# A minibinder at a helical site on the protease Prp

An arginine marks the rim of the binding site on Prp, the ribosomal processing cysteine protease of a Tissierellia bacterium, beside a helical surface rich in alanine and glycine. The starting design, a 91-residue minibinder, covers this surface with its first and third helices and an N-terminal loop. All structures and outcomes here are computed predictions, with no laboratory measurement behind them.

Target sequence: MITITFFKRQGELLGFDSSGHAGYADPGEDIVCAGVSAILYAVANTLSERGANAYIEEGDNRLRVKIVDMSYQDPAIQAVLRVAWTGVIGIEEEYGKFLKIKSKEE

Starting binder sequence: QFFFFFDGDNDDDEFVAAALAVLHKIADAAADGGDGDDEMEDALKKLEEAAENDDDDDEERRRPRFRFVVIVRNVYYNVREFLRRFRRRRQ

A model of the two together, with the target as the first chain:
């Protein structure tokens, strides 16, 4: 099961922490893992390329992204983070046995 | 940049790469405050065609690809509506 925790502050997104395997299919054939990875890495890459002040940490089946300054209040940053939120919610709606989404107020 | 990899044929790897490219394009447009345009609709149509353009008639492989395309379209529309609401607030 993949667990994704979104970091929030007063209704706004700060980032996310994703870890684990979906277990939908064998490694290399798991479209749920691939879909989550495509969504979250697209967002992480966009933030990095645009020079957002984001802490990005990755490891085996893990990706953590967090905006570390007040720029999270920028509507552009919120729109980018909403790609991640909306995308993984859509996967959870179809594949909810393999993905759990949480929120953490900071 | 790393995905979780498919251990499948070339078409599976190409579909995931195409989906990442479209999602990256959606995120870039969102950062610019952009509206939907013909270029974005064309990118989504090409992704849909990539989900269809497998010589393998195995529906079990094609069905998850189609469902993911629907998810990508819904991301695009949701983000576009978010940006439109922000613009209305600024008037």
């Amino acid at each position: 099961m993949i667990t994704i925790t979104f970091f929030k502050r007063q209704g706004e997104l700060l980032g996310f922490d994703s870890s684990g395997h979906a277990g939908y299919a064998d490694p290399g054939e798991d479209i749920v893992c691939a879909g989550v990875s495509a969504i979250l890495y697209a967002v992480a890459n966009t933030l990095s390329e645009r020079g957002a002040n984001a802490y990005i940490e990755e490891g085996d089946n893990r990706l953590r992204v967090k905006i570390v300054d007040m720029s999270y209040q920028d509507p552009a940053i919120q729109a980018v983070l909403r790609v991640a939120w909306t995308g993984v919610i859509g996967i959870e709606e179809e594949y909810g046995k393999f993905l759990k989404i949480k929120s953490k107020e900071e | 940049q790393f995905f979780f990899f498919f251990d499948g044929d070339n078409d599976d790897d190409e579909f995931v790469a195409a989906a990442l490219a479209v999602l990256h394009k959606i995120a870039d447009a969102a950062a610019d405050g952009g509206d939907g345009d013909d270029e974005m609709e064309d990118a989504l149509k090409k992704l849909e065609e990539a989900a269809e353009n497998d010589d393998d008639d195995d529906e079990e492989r094609r069905r998850p690809r189609f469902r993911f395309v629907v998810i990508v379209r819904n991301v695009y529309y949701n983000v576009r509506e978010f940006l439109r609401r922000f613009r209305r607030r600024r008037q």

Every substitution is made in the binder, and each trial is compared with the best design so far.

Trial 1. With L23V, I26W and V79T, the starting design is predicted to bind far worse. Originally, binder L23 rests against target A38 and I39, I26 grazes target V83, and V79 meets target R82 and V83. The variant cannot be placed reliably, so its contacts are unknown. Shortening one nonpolar side chain, enlarging another and making a third polar could each spoil the fit.

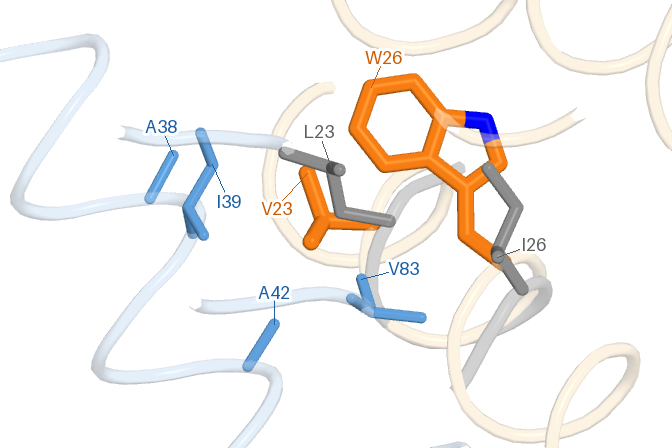
L23V and I26W, with old side chains in gray, new ones in orange, and target A38, I39, A42 and V83 in blue. The close-ups each come from a single predicted structure, whose polar contacts are dashed; the text goes by what most predictions agree on, which may be fewer bonds.

Trial 2. D12L and F82W give a design predicted to bind better, and both are carried forward. In the first helix, an aspartate with no stable partner becomes a leucine lying against target E29 and A34. In the third, tryptophan covers target Q78, A79 and R82, as phenylalanine does before it. Extra buried nonpolar surface is a plausible cause, though neither substitution is tested alone.

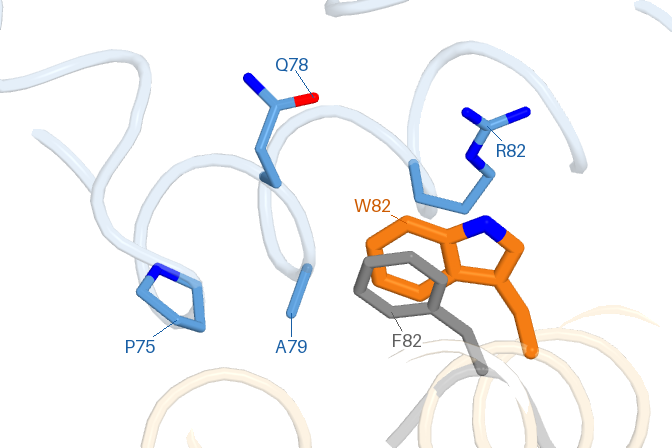
F82W beside target P75, Q78, A79 and R82.

Trial 3. The pair F15E and L20E is predicted to bind far worse and is dropped. Binder position 15 loses its hold on target I31, while position 20 leaves target A38 for Y41, keeps A42 and forms a hydrogen bond with N45. That bond probably cannot repay the cost of bringing carboxylates to a nonpolar face.

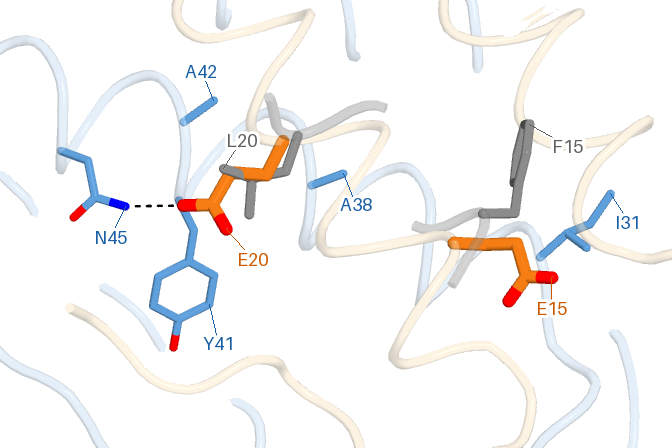
L20E and F15E near target I31, A38, Y41, A42 and N45.

Trial 4. F2H and F4L, in the N-terminal loop, leave predicted binding about the same and are not kept. Binder F2 lies against target Y41 and E58, whereas histidine only brushes Y41. Leucine at position 4 retains target Y41 and adds N61 and R62. The changes may offset each other, or the loop may contribute little.

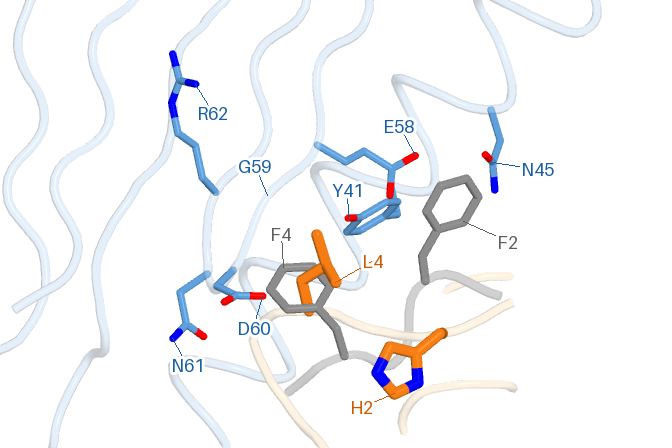
F4L and F2H with target Y41, E58, N61 and R62.

Trial 5. Combining F2N, L20F and F68L also makes little difference to predicted binding, and the design stays as it is. Binder position 2 gives up target Y41 and E58, while the new ring at 20 adds target Y41 to A38 and A42. In the third helix, position 68 keeps target G35 but trades I39 and I91 for I31. Both helical positions seem to accept more than one hydrophobic shape.

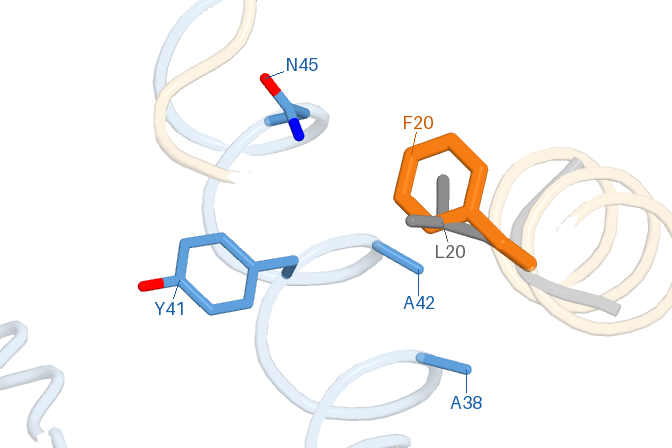
L20F against target A38, Y41, A42 and N45.

Trial 6. A variant bearing F6T, H24S and F68R is predicted to bind far worse and is discarded. Beforehand, binder F6 touches target G28 and A34, H24 meets target T46 and hydrogen-bonds to E49, and F68 covers target G35, I39 and I91. No trustworthy arrangement emerges afterward. Arginine facing that nonpolar patch is a reasonable suspect, but the other substitutions may share the blame.

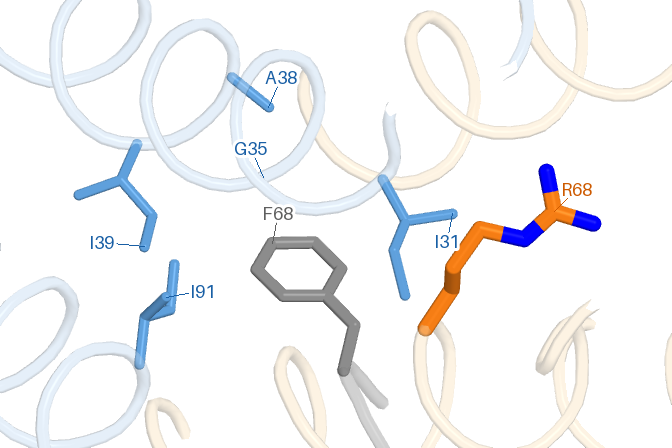
F68R with target I31, G35, A38, I39 and I91.

Trial 7. After L12A, R67L and V79I, the design is predicted to bind far worse, so none is retained. Alanine at 12 no longer reaches target E29 or A34, and position 67 exchanges a salt bridge with target E94 for contact with I31. Isoleucine at 79 keeps target V83 but meets T86 in place of R82. Binder F15 and V16 also lose contacts, suggesting that the start of the first helix loosens.

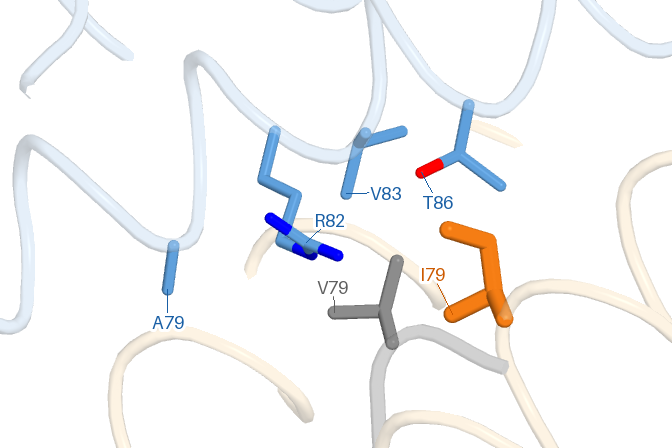
V79I among target A79, R82, V83 and T86.

Trial 8. With L20M, P64D and F68L, the binder is predicted to bind better, and this becomes the best design so far. Methionine preserves the contacts with target A38 and A42, and leucine at 68 again settles on target I31 and G35. Proline at 64 touches only target I31, whereas aspartate also hydrogen-bonds to target Y24 and Y95. Tyrosine hydroxyls suit a carboxylate, making these bonds an attractive explanation, although P64D is not isolated.

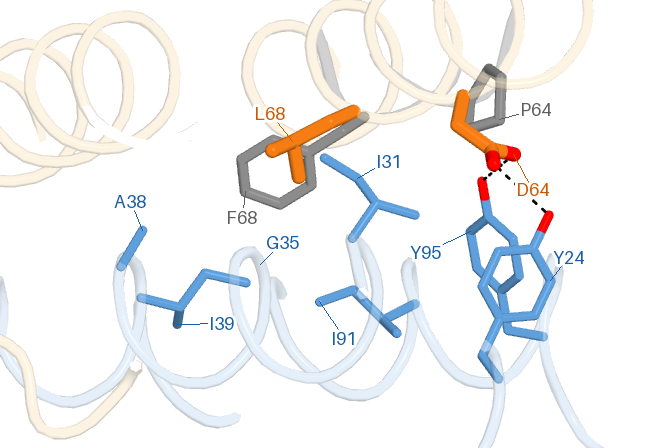
F68L and P64D with target Y24, I31, G35, I39, I91 and Y95.

Trial 9. F3L and V75T produce no clear change in predicted binding and are set aside. Either side chain at loop position 3 merely skims target Y41. In the third helix, threonine keeps target T86 and shifts from V83 to G87. Its branched shape resembles that of valine, which may explain the tolerance.

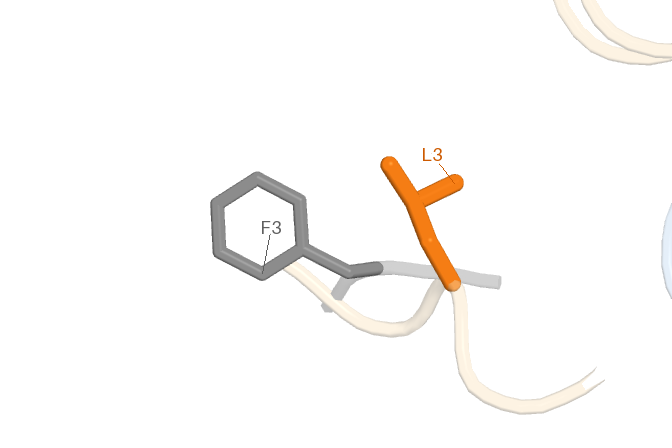
F3L, with no target residue close enough to be drawn.

Trial 10. The design carrying M20I and L23F is predicted to bind worse and is not adopted. Isoleucine keeps target A38 but loses A42, while phenylalanine takes over the contacts with target A38 and I39. Along the same helix, binder V16, H24 and A31 each lose packing. A branch near the backbone or a bulkier ring may keep this helix from seating closely.

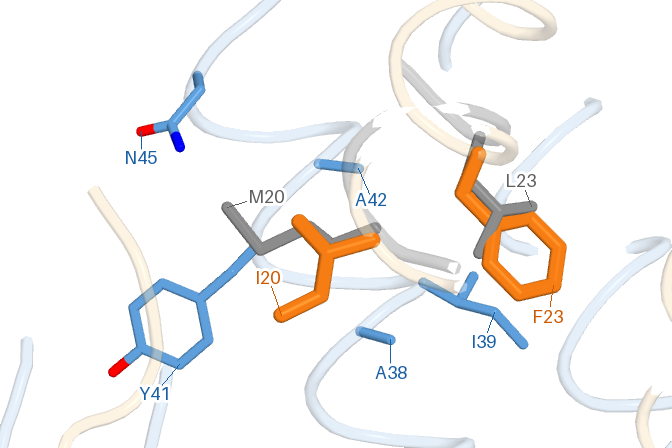
L23F and M20I facing target A38, I39, Y41 and A42.

Trial 11. F5V with M20F is predicted to bind about as well as the best design so far, which stands. Loop position 5 loses only a marginal contact with target N61. Phenylalanine at 20 holds target A38 and A42 and adds Y41, as in trial 5, so this position appears to have room for a ring without clearly profiting from one.

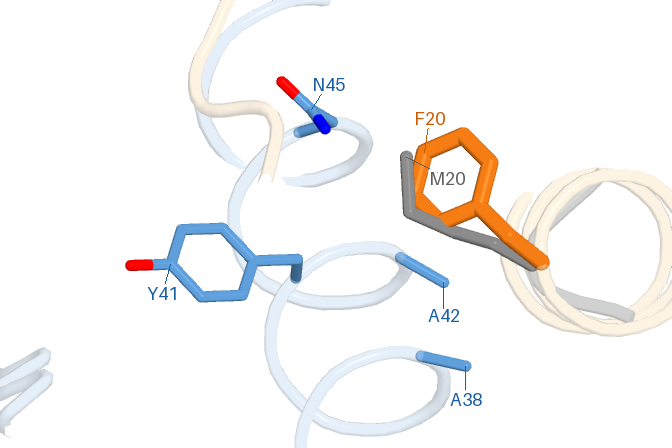
M20F beside target A38, Y41, A42 and N45.

Trial 12. F2N, E60K and R90N leave predicted binding essentially level and are not carried forward. Binder positions 2 and 90 lose faint contacts with target Y41 and P75, respectively, and lysine at 60 lies more fully against target Y24 than glutamate does. These contacts are probably too peripheral to matter much.

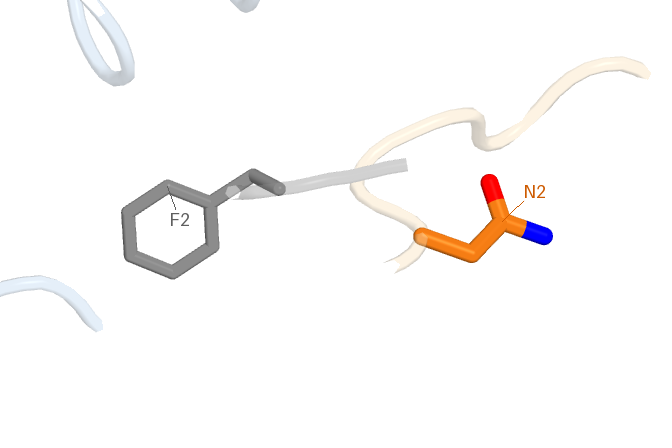
F2N, with the old binder laid onto the new pose and no target residue near enough to draw.

Trial 13. For F2N and F3L, predicted binding is about the same, and neither is kept. Both phenylalanines only graze target Y41. Afterward, asparagine brushes target E58 and leucine lies along target N61, R62 and L63. New loop contacts thus seem to form without any clear modelled benefit.

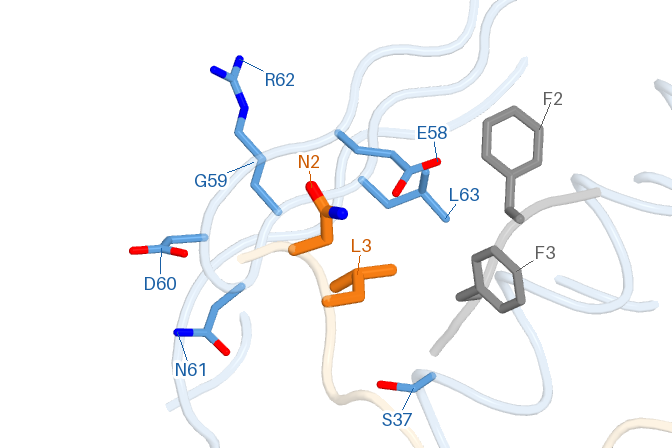
F2N and F3L near target E58, N61, R62 and L63, with the old binder laid onto the new pose.

Trial 14. L12K, D32S and V79R yield a variant that is predicted to bind worse and is rejected. Position 12 lets go of target E29, position 79 leaves target R82 and V83, and the salt bridge from position 32 to target R50 becomes a hydrogen bond. The binder shifts, and its D64 parts from target Y24. Arginine may be too long for position 79 and repelled by target R82, but the causes cannot be separated.

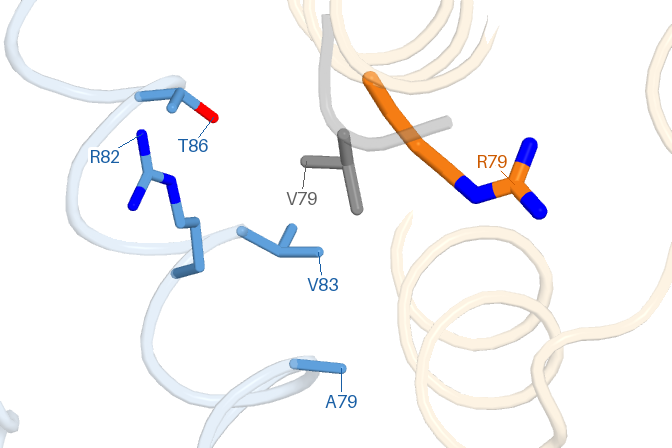
V79R with target A79, R82, V83 and T86.

Trial 15. Together, F2N, F3L and V16A are roughly neutral for predicted binding, leaving the design unchanged. In the loop, position 2 loses its light touch on target Y41 as position 3 gains a firmer one. Binder V16 sits against target A34, whereas alanine only skims A34 and A38. New contacts from binder L12 to target D30 and I31 may compensate.

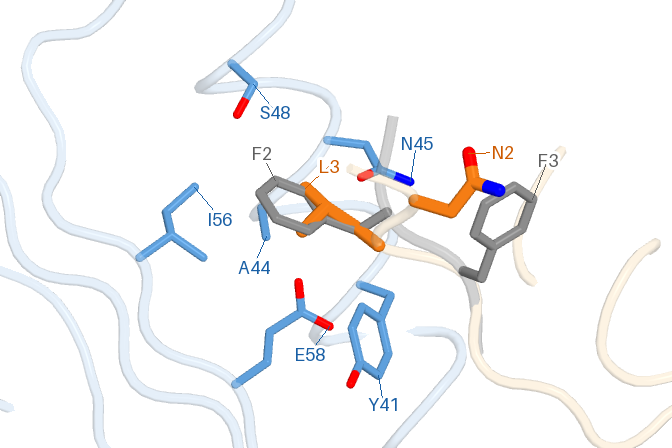
F2N and F3L near target Y41, N45 and E58.

Trial 16. With A30Y, A31V and R67H, the design is predicted to bind worse, and all are dropped. Tyrosine extends a marginal contact with target A79 into packing against A79 and V83, and histidine turns glancing contacts with target E94 and Y95 into hydrogen bonds. However, position 31 loses target A76, binder L68 leaves target I31 and G35, and binder D28 approaches the like-charged target E49. The local gains may come at the expense of the overall fit.

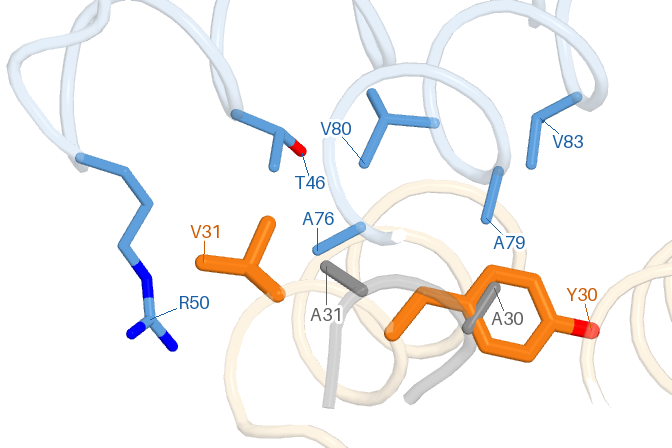
A31V and A30Y among target R50, A76, A79, V80 and V83.

Trial 17. Q1N and F2N have no appreciable effect on predicted binding and are not retained. Position 1, previously without a stable partner, grazes target P27 and G28, while position 2 moves its faint contact from target Y41 to N61. This fits a terminus that contributes little.

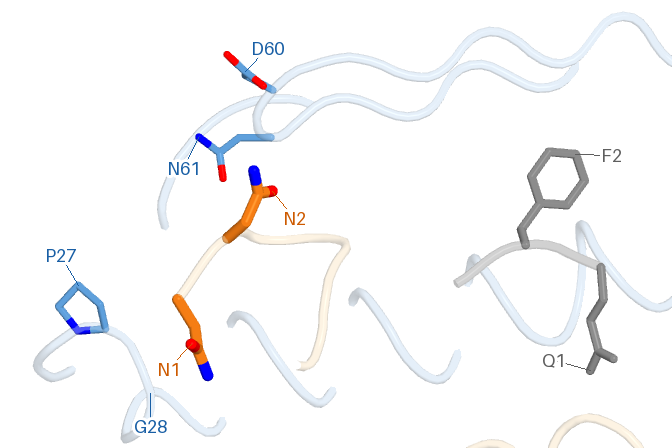
F2N and Q1N near target P27, G28, D60 and N61, with the old binder laid onto the new pose.

Trial 18. The combination H24M, V75T and N78K is predicted to bind about equally well and is set aside. Methionine gives up target T46 and the hydrogen bond to E49, resting instead on A42 and N45. Threonine again trades target V83 for G87, and lysine keeps target T86 while adding a salt bridge to E93. The histidine's bond seems dispensable here, though gains may be masking its loss.

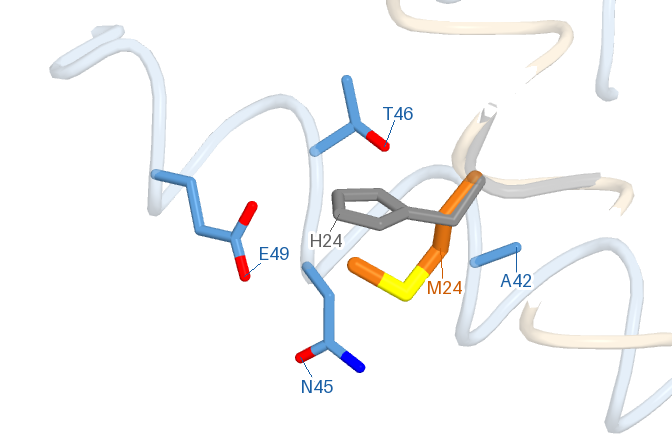
H24M beside target A42, N45, T46 and E49.

Trial 19. V16A and V75T leave predicted binding much as it is, and neither is adopted. Alanine loosens the contact with target A34, while binder L12 picks up target D30 and A34. Threonine moves from target V83 toward G87, while binder I26 closes on V83. Other binder side chains apparently cover what each substitution vacates.

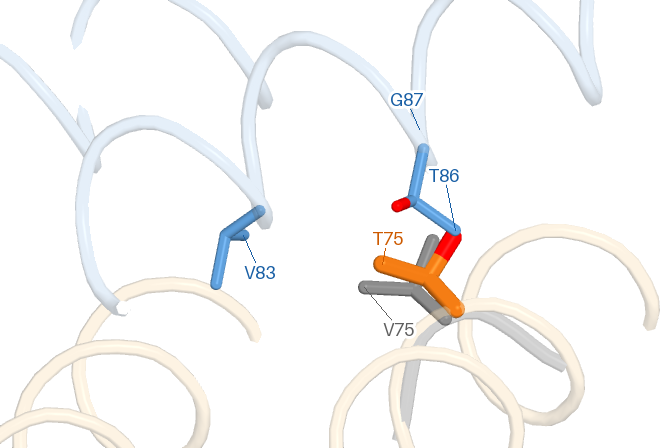
V75T against target V83, T86 and G87.

The overall best is the design from trial 8, which carries D12L, L20M, P64D, F68L and F82W. It is predicted to bind far better than the starting design, and its interface is modelled with confidence.

Final binder sequence: QFFFFFDGDNDLDEFVAAAMAVLHKIADAAADGGDGDDEMEDALKKLEEAAENDDDDDEERRRDRFRLVVIVRNVYYNVREWLRRFRRRRQ

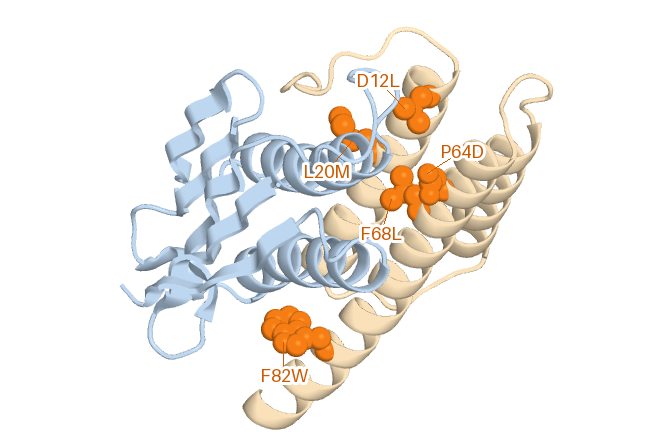
The whole final complex, with the target in pale blue, the binder in pale orange and the side chains that differ from the start as orange spheres.

The predictions favor a binder whose first and third helices present closely fitted nonpolar faces, with polar partners at the edges. On the first helix, they favor leucine at 12 near target E29, leucine at 23 on target A38 and I39, and a hydrophobic residue at 20 that spans target A38 and A42, as methionine, leucine and phenylalanine do. On the third, they favor leucine or phenylalanine at 68 over target G35, valine at 79 against target R82 and V83, and a large aromatic at 82 over target A79. At the edges, the best design pairs its D64 with target Y24 and Y95, and its D28 and D32 with target R50.

The first five binder residues and positions 16 and 75 tolerate the substitutions tried, without predicted gain. The results argue against charges at binder positions 15, 20 and 68, and against replacing L12, L23, R67 or V79, since every such variant is predicted to bind worse. Because substitutions always come in groups, these preferences remain inferences. Taken together, they favor keeping both helices seated and avoiding added bulk that wins a local contact at the cost of packing elsewhere.